How does a small helical protein grip a surface where acidic, basic and greasy side chains lie close together? Polar groups pay a price for leaving water, so each needs a suitable partner, while nonpolar groups need a snug fit. That is the problem posed by this site on a bacterial MEKHLA domain-containing protein.

Target sequence: MSLKNEHILLKQIDDCFLALNGKKLPSPPNISDRYQWLHENAPYSILAQNANVDSYFIYANKYALSCFKYSKEEILSIPSRFSAAIENRHERDLLFNKVAIEGIVYNYKGERVDKFENSFTIHDTIVWQLQNSNGDVWGQGALFWREEKQRPDWYFDV

Starting binder, a 65-residue minibinder: MKKRKFTDEEQDELFKIFKKMPNEEVQKLFIKLMNADRNGASEEELKELAKEFKKQAEEYKKKKQ

In silico complex, binder last:
Amino acid sequence: MSLKNEHILLKQIDDCFLALNGKKLPSPPNISDRYQWLHENAPYSILAQNANVDSYFIYANKYALSCFKYSKEEILSIPSRFSAAIENRHERDLLFNKVAIEGIVYNYKGERVDKFENSFTIHDTIVWQLQNSNGDVWGQGALFWREEKQRPDWYFDV
Amino acid sequence: MKKRKFTDEEQDELFKIFKKMPNEEVQKLFIKLMNADRNGASEEELKELAKEFKKQAEEYKKKKQ
Repeated sequence: MSLKNEHILLKQIDDCFLALNGKKLPSPPNISDRYQWLHENAPYSILAQNANVDSYFIYANKYALSCFKYSKEEILSIPSRFSAAIENRHERDLLFNKVAIEGIVYNYKGERVDKFENSFTIHDTIVWQLQNSNGDVWGQGALFWREEKQRPDWYFDV
Repeated sequence: MKKRKFTDEEQDELFKIFKKMPNEEVQKLFIKLMNADRNGASEEELKELAKEFKKQAEEYKKKKQ
């Protein structure tokens, strides 16, 4: 996927977040290229999957790739369920059912697994529906943090 | 839109092999196989790709023993 196409998709993900959350994905003020920063430099993961029954990842920022230990080509080629160990997939399914009903879910905490089967906790997770202007759902977006440390001040504007 | 022919169980088994393979060429075959399945490739094409993936994974393991 070209850099321009990644930024177009990231803008669509962000627009859906804005529509449901009331504010755009968090970033420091006065960023000259906000979508470049969100993709390359954000200290939190941004992910998206398509709405297929057999759902696949369609977007991952640099931070997400580092958490899951996949290359970009790899993560975009695997079913999104592979991000959770088999024993955690039911809980993950319940999360997405809740998102379908509520549109956006906040404060989720869960277990995920990287390429090498190392488990890690995702903290302060937000998951939201990705919808077009007609209301057709085309996927789900997610953001999460790896740590329970204090968030940057600019994050609280969410 | 459900184009794929591998079951979840078959995908999980192929994925186990992939996770144990540090070799980039073997990993690229896995990616090719997964993309072929999701894009509706024929059962015969998928069998050939899976066979090649497993063969290359096994050959890599023998060289590393």

All structures and binding effects here are computed, not measured, and may be mistaken. Each variant is built from and compared with the reference, the best design so far. Changes always refer to binder residues.

## Glutamate at 11

Problem: What does Q11E do in the binder's first helix?

Solution: Computed binding goes down. Q11 hydrogen-bonds to target Y56 and R81, whereas the variant cannot be placed reliably. Glutamate might seem a good match for R81, but it cannot donate a hydrogen bond as the amide can, which may matter here. Q11 stays.

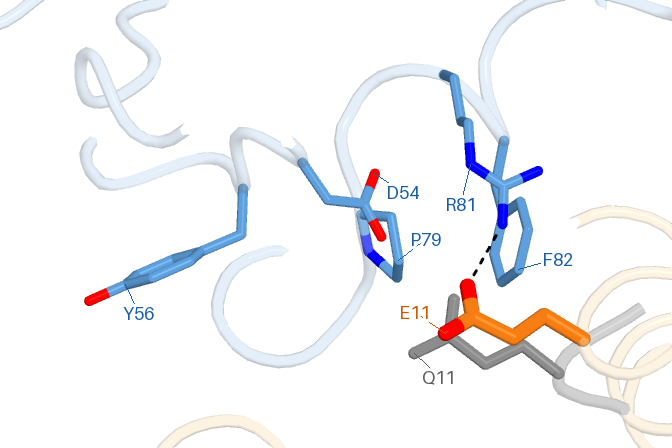
Q11E near target Y56 and R81, with the old side chain gray, the new one orange and target residues blue. Each close-up shows one of several predicted models, with close polar atoms joined by dashes; only those that persist from model to model count as bonds in the text.

## Arginine at 11

Problem: How does Q11R, with the opposite charge, fare?

Solution: It is predicted to be harmful, and no dependable pose emerges. Arginine would put a longer, positive side chain beside target R81. Since both charges fare worse, the site plausibly prefers a neutral amide that can both give and accept hydrogen bonds.

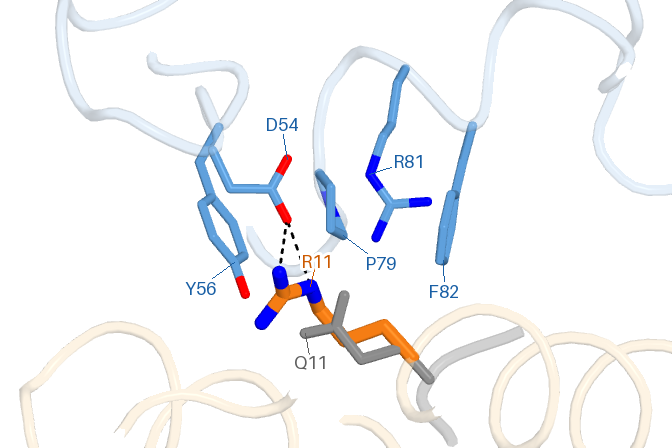
Q11R beside target D54, Y56 and R81.

## Positions 12 and 15

Problem: What happens with D12F+F15M in the first helix?

Solution: The pair lowers computed binding and is dropped. D12 forms salt bridges with target R81 and R89, and F15 rests against target F82. The variant, whose placement is uncertain, removes both the charge and the original ring, so either loss could be responsible.

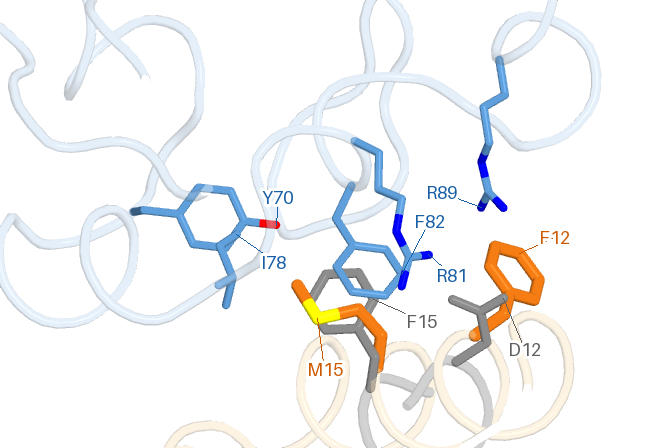
D12F+F15M with target R81, F82 and R89.

## Tryptophan at 8

Problem: What is the effect of D8W, early in the first helix?

Solution: Computed binding falls. D8 lies against target R81 and forms a salt bridge with it. Tryptophan can stack on arginine in principle, but no convincing pose supports that here, and a bulky neutral ring is probably a poor substitute for the charge. D8 is retained.

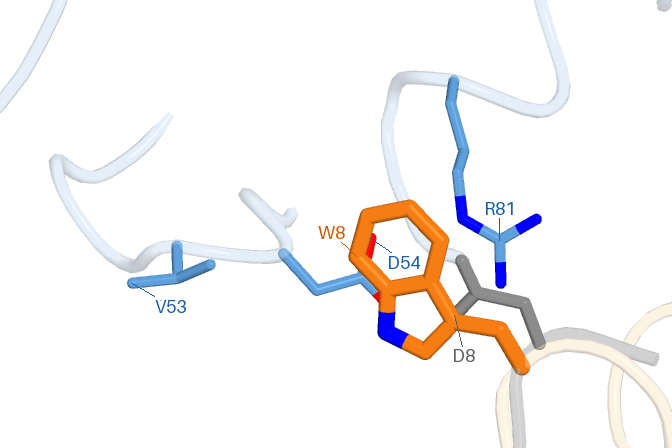
D8W near target D54 and R81.

## Valine at 38

Problem: How does R38V in the second helix compare?

Solution: This change is predicted to be harmful and is set aside. R38 lies along target Y56 and hydrogen-bonds to the backbone of target L76. The variant's binding mode is unresolved, but valine has neither the reach nor a side-chain donor to reproduce that arrangement.

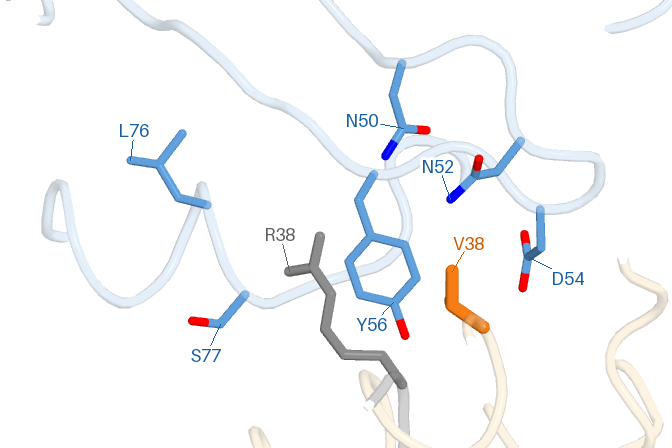
R38V with target Y56, L76 and S77.

## Positions 19 and 34

Problem: What follows from K19N+M34T, one change in each helix?

Solution: Computed binding goes down, leaving the reference unchanged. K19 makes a salt bridge with target E117, and M34 nestles against target P79. Shortening both could cost a charge pair and a nonpolar contact, but without a trustworthy pose or separate variants, their shares are unknown.

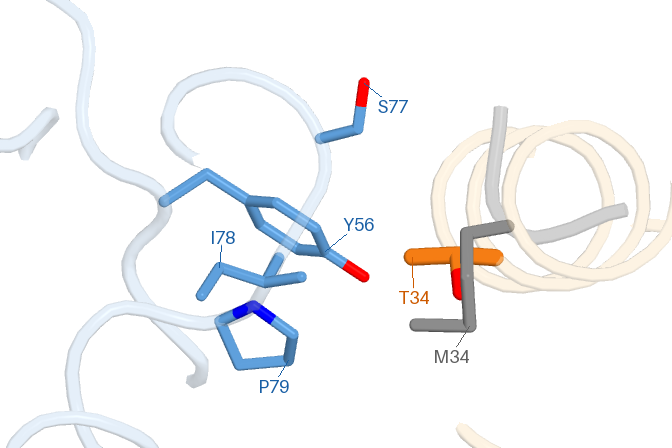
M34T, one change of the pair, near target I78 and P79.

## Positions 12 and 30

Problem: What does D12W+F30Y do?

Solution: The combination is predicted to be harmful and is discarded. F30 only grazes target I78, while D12 pairs with target R81 and R89. No clear pose is found. Losing the acid is a reasonable suspect, as with D12F+F15M, although neither variant tests it alone.

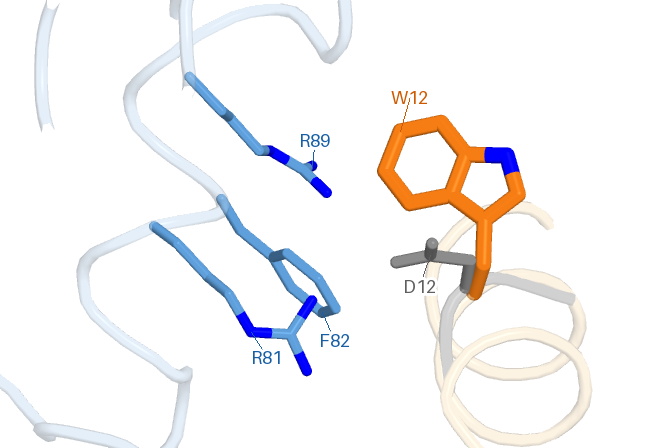
D12W, one change of the pair, facing target R81, F82 and R89.

## Arginine at 19

Problem: How does K19R in the first helix fare?

Solution: Computed binding goes up. Arginine keeps lysine's contact and salt bridge with target E117 and adds hydrogen bonds to the backbone of target D114 and K115. Its broad guanidinium group can serve several acceptors at once, which seems to outweigh the loss of binder Q11's hydrogen bond to target Y56. This variant becomes the reference.

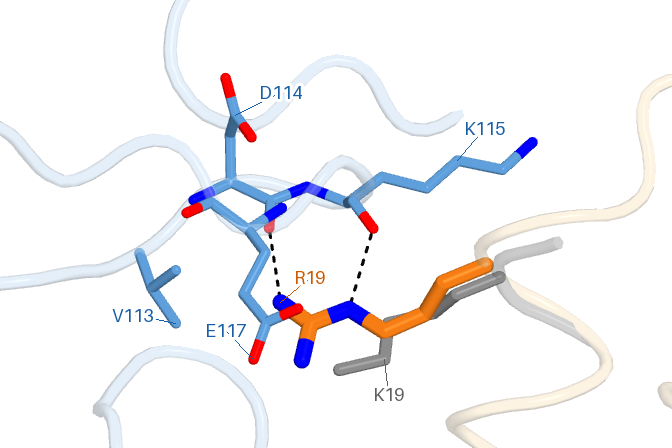
K19R beside target D114, K115 and E117.

## Positions 12 and 27

Problem: What comes of D12E+Q27R, spanning both helices?

Solution: Together they are predicted to be helpful, and both carry forward. E12 preserves the salt bridges to target R81 and R89 and also reaches target F82. Q27 only brushed target E74 and K115; R27 forms a salt bridge with E74, though near the like charge of K115. Binder F18 also gains contact with target Y70. This variant alone cannot apportion the credit.

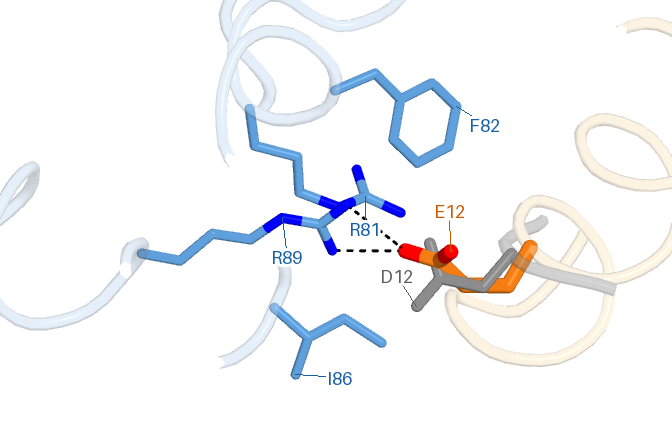
D12E, one change of the pair, with target R81, F82 and R89.

## Positions 8 and 19

Problem: What is the result of D8E+R19T in the first helix?

Solution: Computed binding drops sharply, and the pair is rejected. D8 pairs with target R81, while R19 engages target E117 and the backbone of D114 and K115. Threonine is too short and uncharged to replace that network. The longer acid at 8 may also fit badly, and the unreliable pose cannot separate these effects.

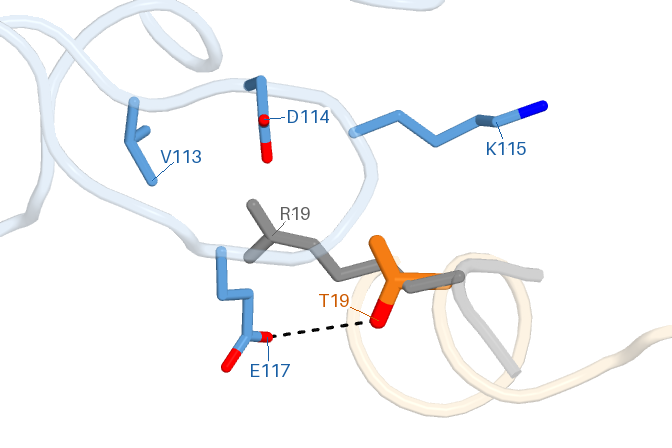
R19T, one change of the pair, near target D114, K115 and E117.

## Tyrosine at 35

Problem: What does N35Y do in the second helix?

Solution: It is predicted to be very harmful, so N35 stays. Asparagine makes only glancing contact with target S77, and the variant has no credible pose. So little lost contact does not explain the outcome; perhaps there is no room for a large ring.

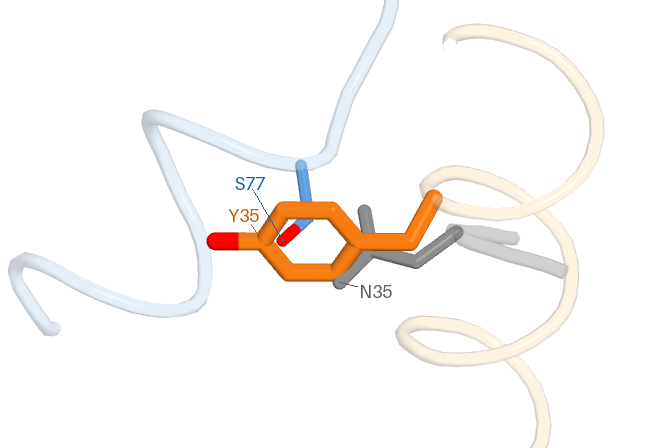
N35Y next to target S77.

## Glutamate at 38

Problem: How does R38E compare with the reference?

Solution: Computed binding goes down steeply, and the variant cannot be confidently positioned. Glutamate cannot donate arginine's hydrogen bond to the backbone of target L76, and it offers less surface to target Y56. A negative charge facing a backbone oxygen would probably be unfavorable too. R38 remains.

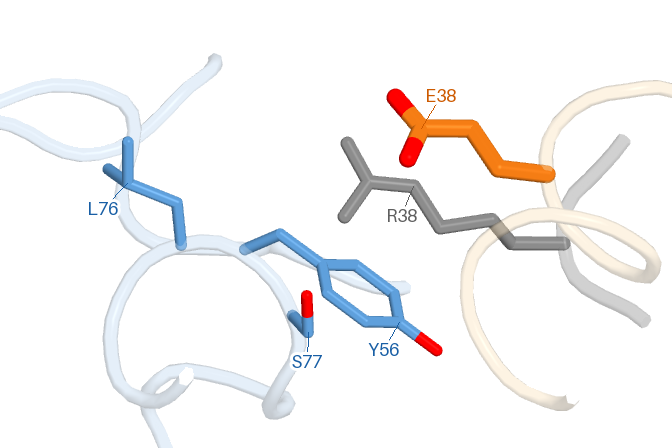
R38E, laid onto the earlier design's pose, with target Y56, L76 and S77.

## Positions 31 and 38

Problem: What happens with I31T+R38N in the second helix?

Solution: The pair is predicted to be strongly harmful and is not kept. I31 sits against target E73, E74 and S77, and threonine would offer less nonpolar surface there. Asparagine can donate hydrogen bonds but probably falls short of target L76. With the pose undetermined, neither change can be singled out.

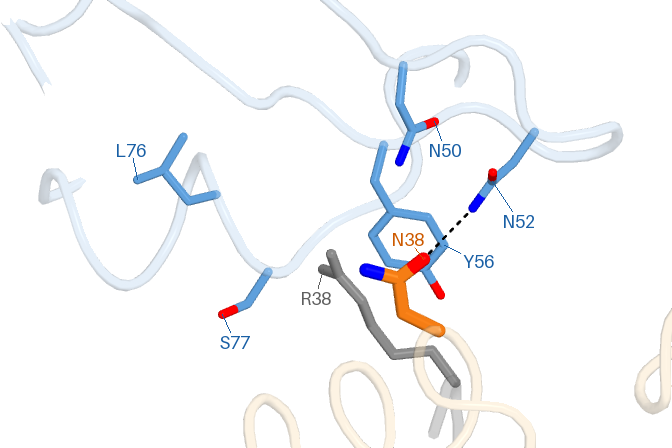
R38N, one change of the pair, near target Y56, L76 and S77.

## Serine at 27

Problem: What is the effect of R27S in the second helix?

Solution: Computed binding goes up substantially, giving a new reference. Serine replaces the salt bridge to target E74 with a hydrogen bond and removes the positive charge near target K115. A small neutral donor apparently satisfies the acid without repelling its neighbor. A salt bridge is only as useful as its surroundings allow.

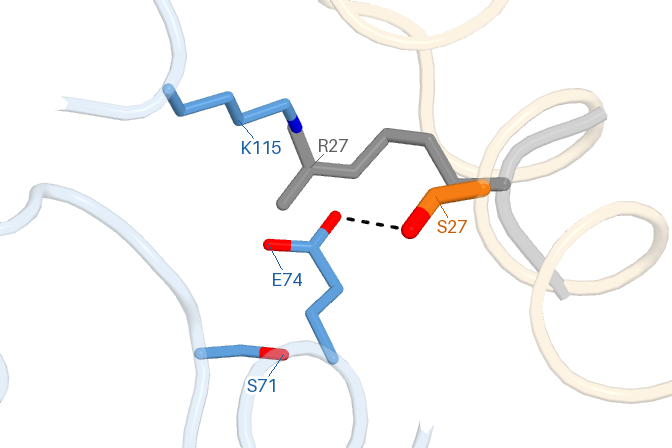
R27S with target E74 and K115.

## Aspartate at 12

Problem: What does the reversion E12D do?

Solution: It is predicted to be harmful, so E12 stays. Aspartate still forms salt bridges with target R81 and R89 but loses contact with target F82, and binder F30 loses its contact with target I78. Because the charge is unchanged, glutamate's extra methylene likely helps through reach and packing.

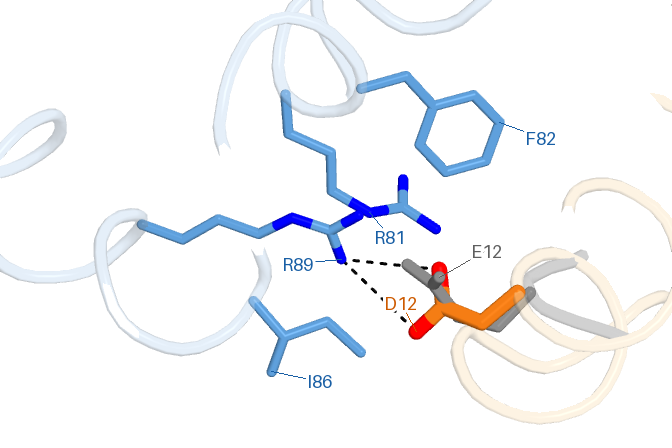
E12D among target R81, F82 and R89.

## Positions 30 and 38

Problem: How does F30D+R38H fare in the second helix?

Solution: Computed binding falls a long way, and the reference stands. F30 leans on target I78, a nonpolar neighbor ill suited to aspartate. Histidine lacks the length with which R38 reaches the backbone of target L76. Either could contribute, as no well-defined pose is obtained.

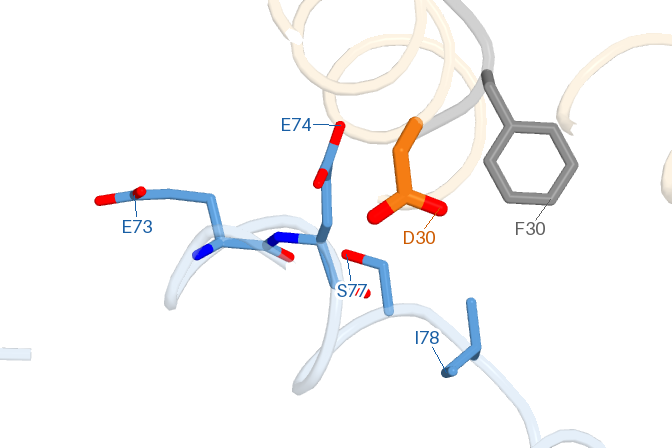
F30D, one change of the pair, laid onto the earlier design's pose near target S77 and I78.

## Positions 15 and 30

Problem: What follows from F15H+F30Y, one change in each helix?

Solution: The pair is predicted to be helpful and is kept. F15 touched target Y70 and F82; H15 retains the F82 contact and hydrogen-bonds to Y70. Y30 meets target I78 as phenylalanine did. The new hydrogen bond is an appealing explanation, but neither change is isolated. The result also suggests that D12W was the liability in D12W+F30Y, although the background differs.

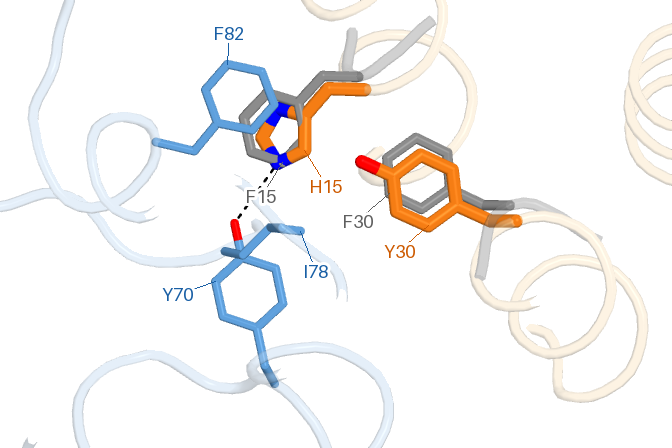
F15H+F30Y with target Y70, I78 and F82.

## The resulting design

The best design overall is this last variant, D12E+F15H+K19R+Q27S+F30Y relative to the start. Its computed binding is far better than the starting binder's, and its interface is predicted with confidence.

Final sequence: MKKRKFTDEEQEELHKIFRKMPNEEVSKLYIKLMNADRNGASEEELKELAKEFKKQAEEYKKKKQ

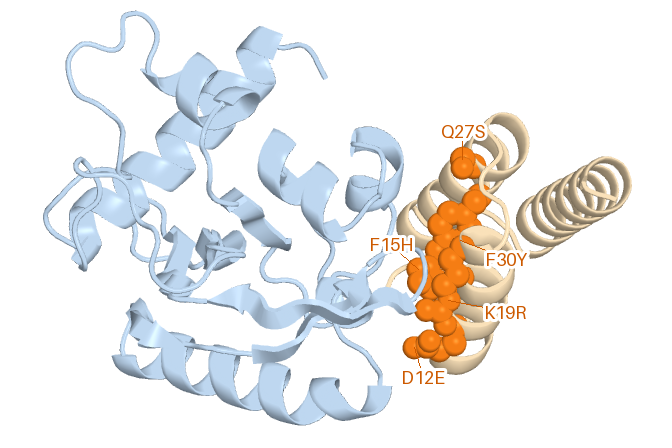
The whole final complex, with the target pale blue, the binder pale orange and side chains that differ from the start as orange spheres.

## What this target wants

Along the binder's first helix, the predictions favor acids facing target R81 and R89: aspartate at 8, and glutamate at 12, long enough to touch target F82 as well. Position 11 suits neutral glutamine, which again bonds to both target Y56 and R81 in the final model. Histidine at 15 combines ring contact with a hydrogen bond to target Y70, and arginine at 19 serves target K115 and E117. F18, never varied, lies against target Y70, E74 and K115.

Along the second helix, they favor a small neutral donor at 27 for target E74, an aromatic ring at 30 for target I78, and asparagine at 35, which ends up hydrogen-bonded to target S77. Arginine at 38 spans target Y56 and the L76 backbone, and every variant replacing it fares worse. I31 and M34 supply nonpolar contact, though each was changed only in a pair.

The predictions argue against charge at 11, large rings at 8 or 35, and positive charge at 27 beside target K115. With less certainty, because the changes came in pairs, they also disfavor aromatics at 12, short side chains at 19 and an acid at 30.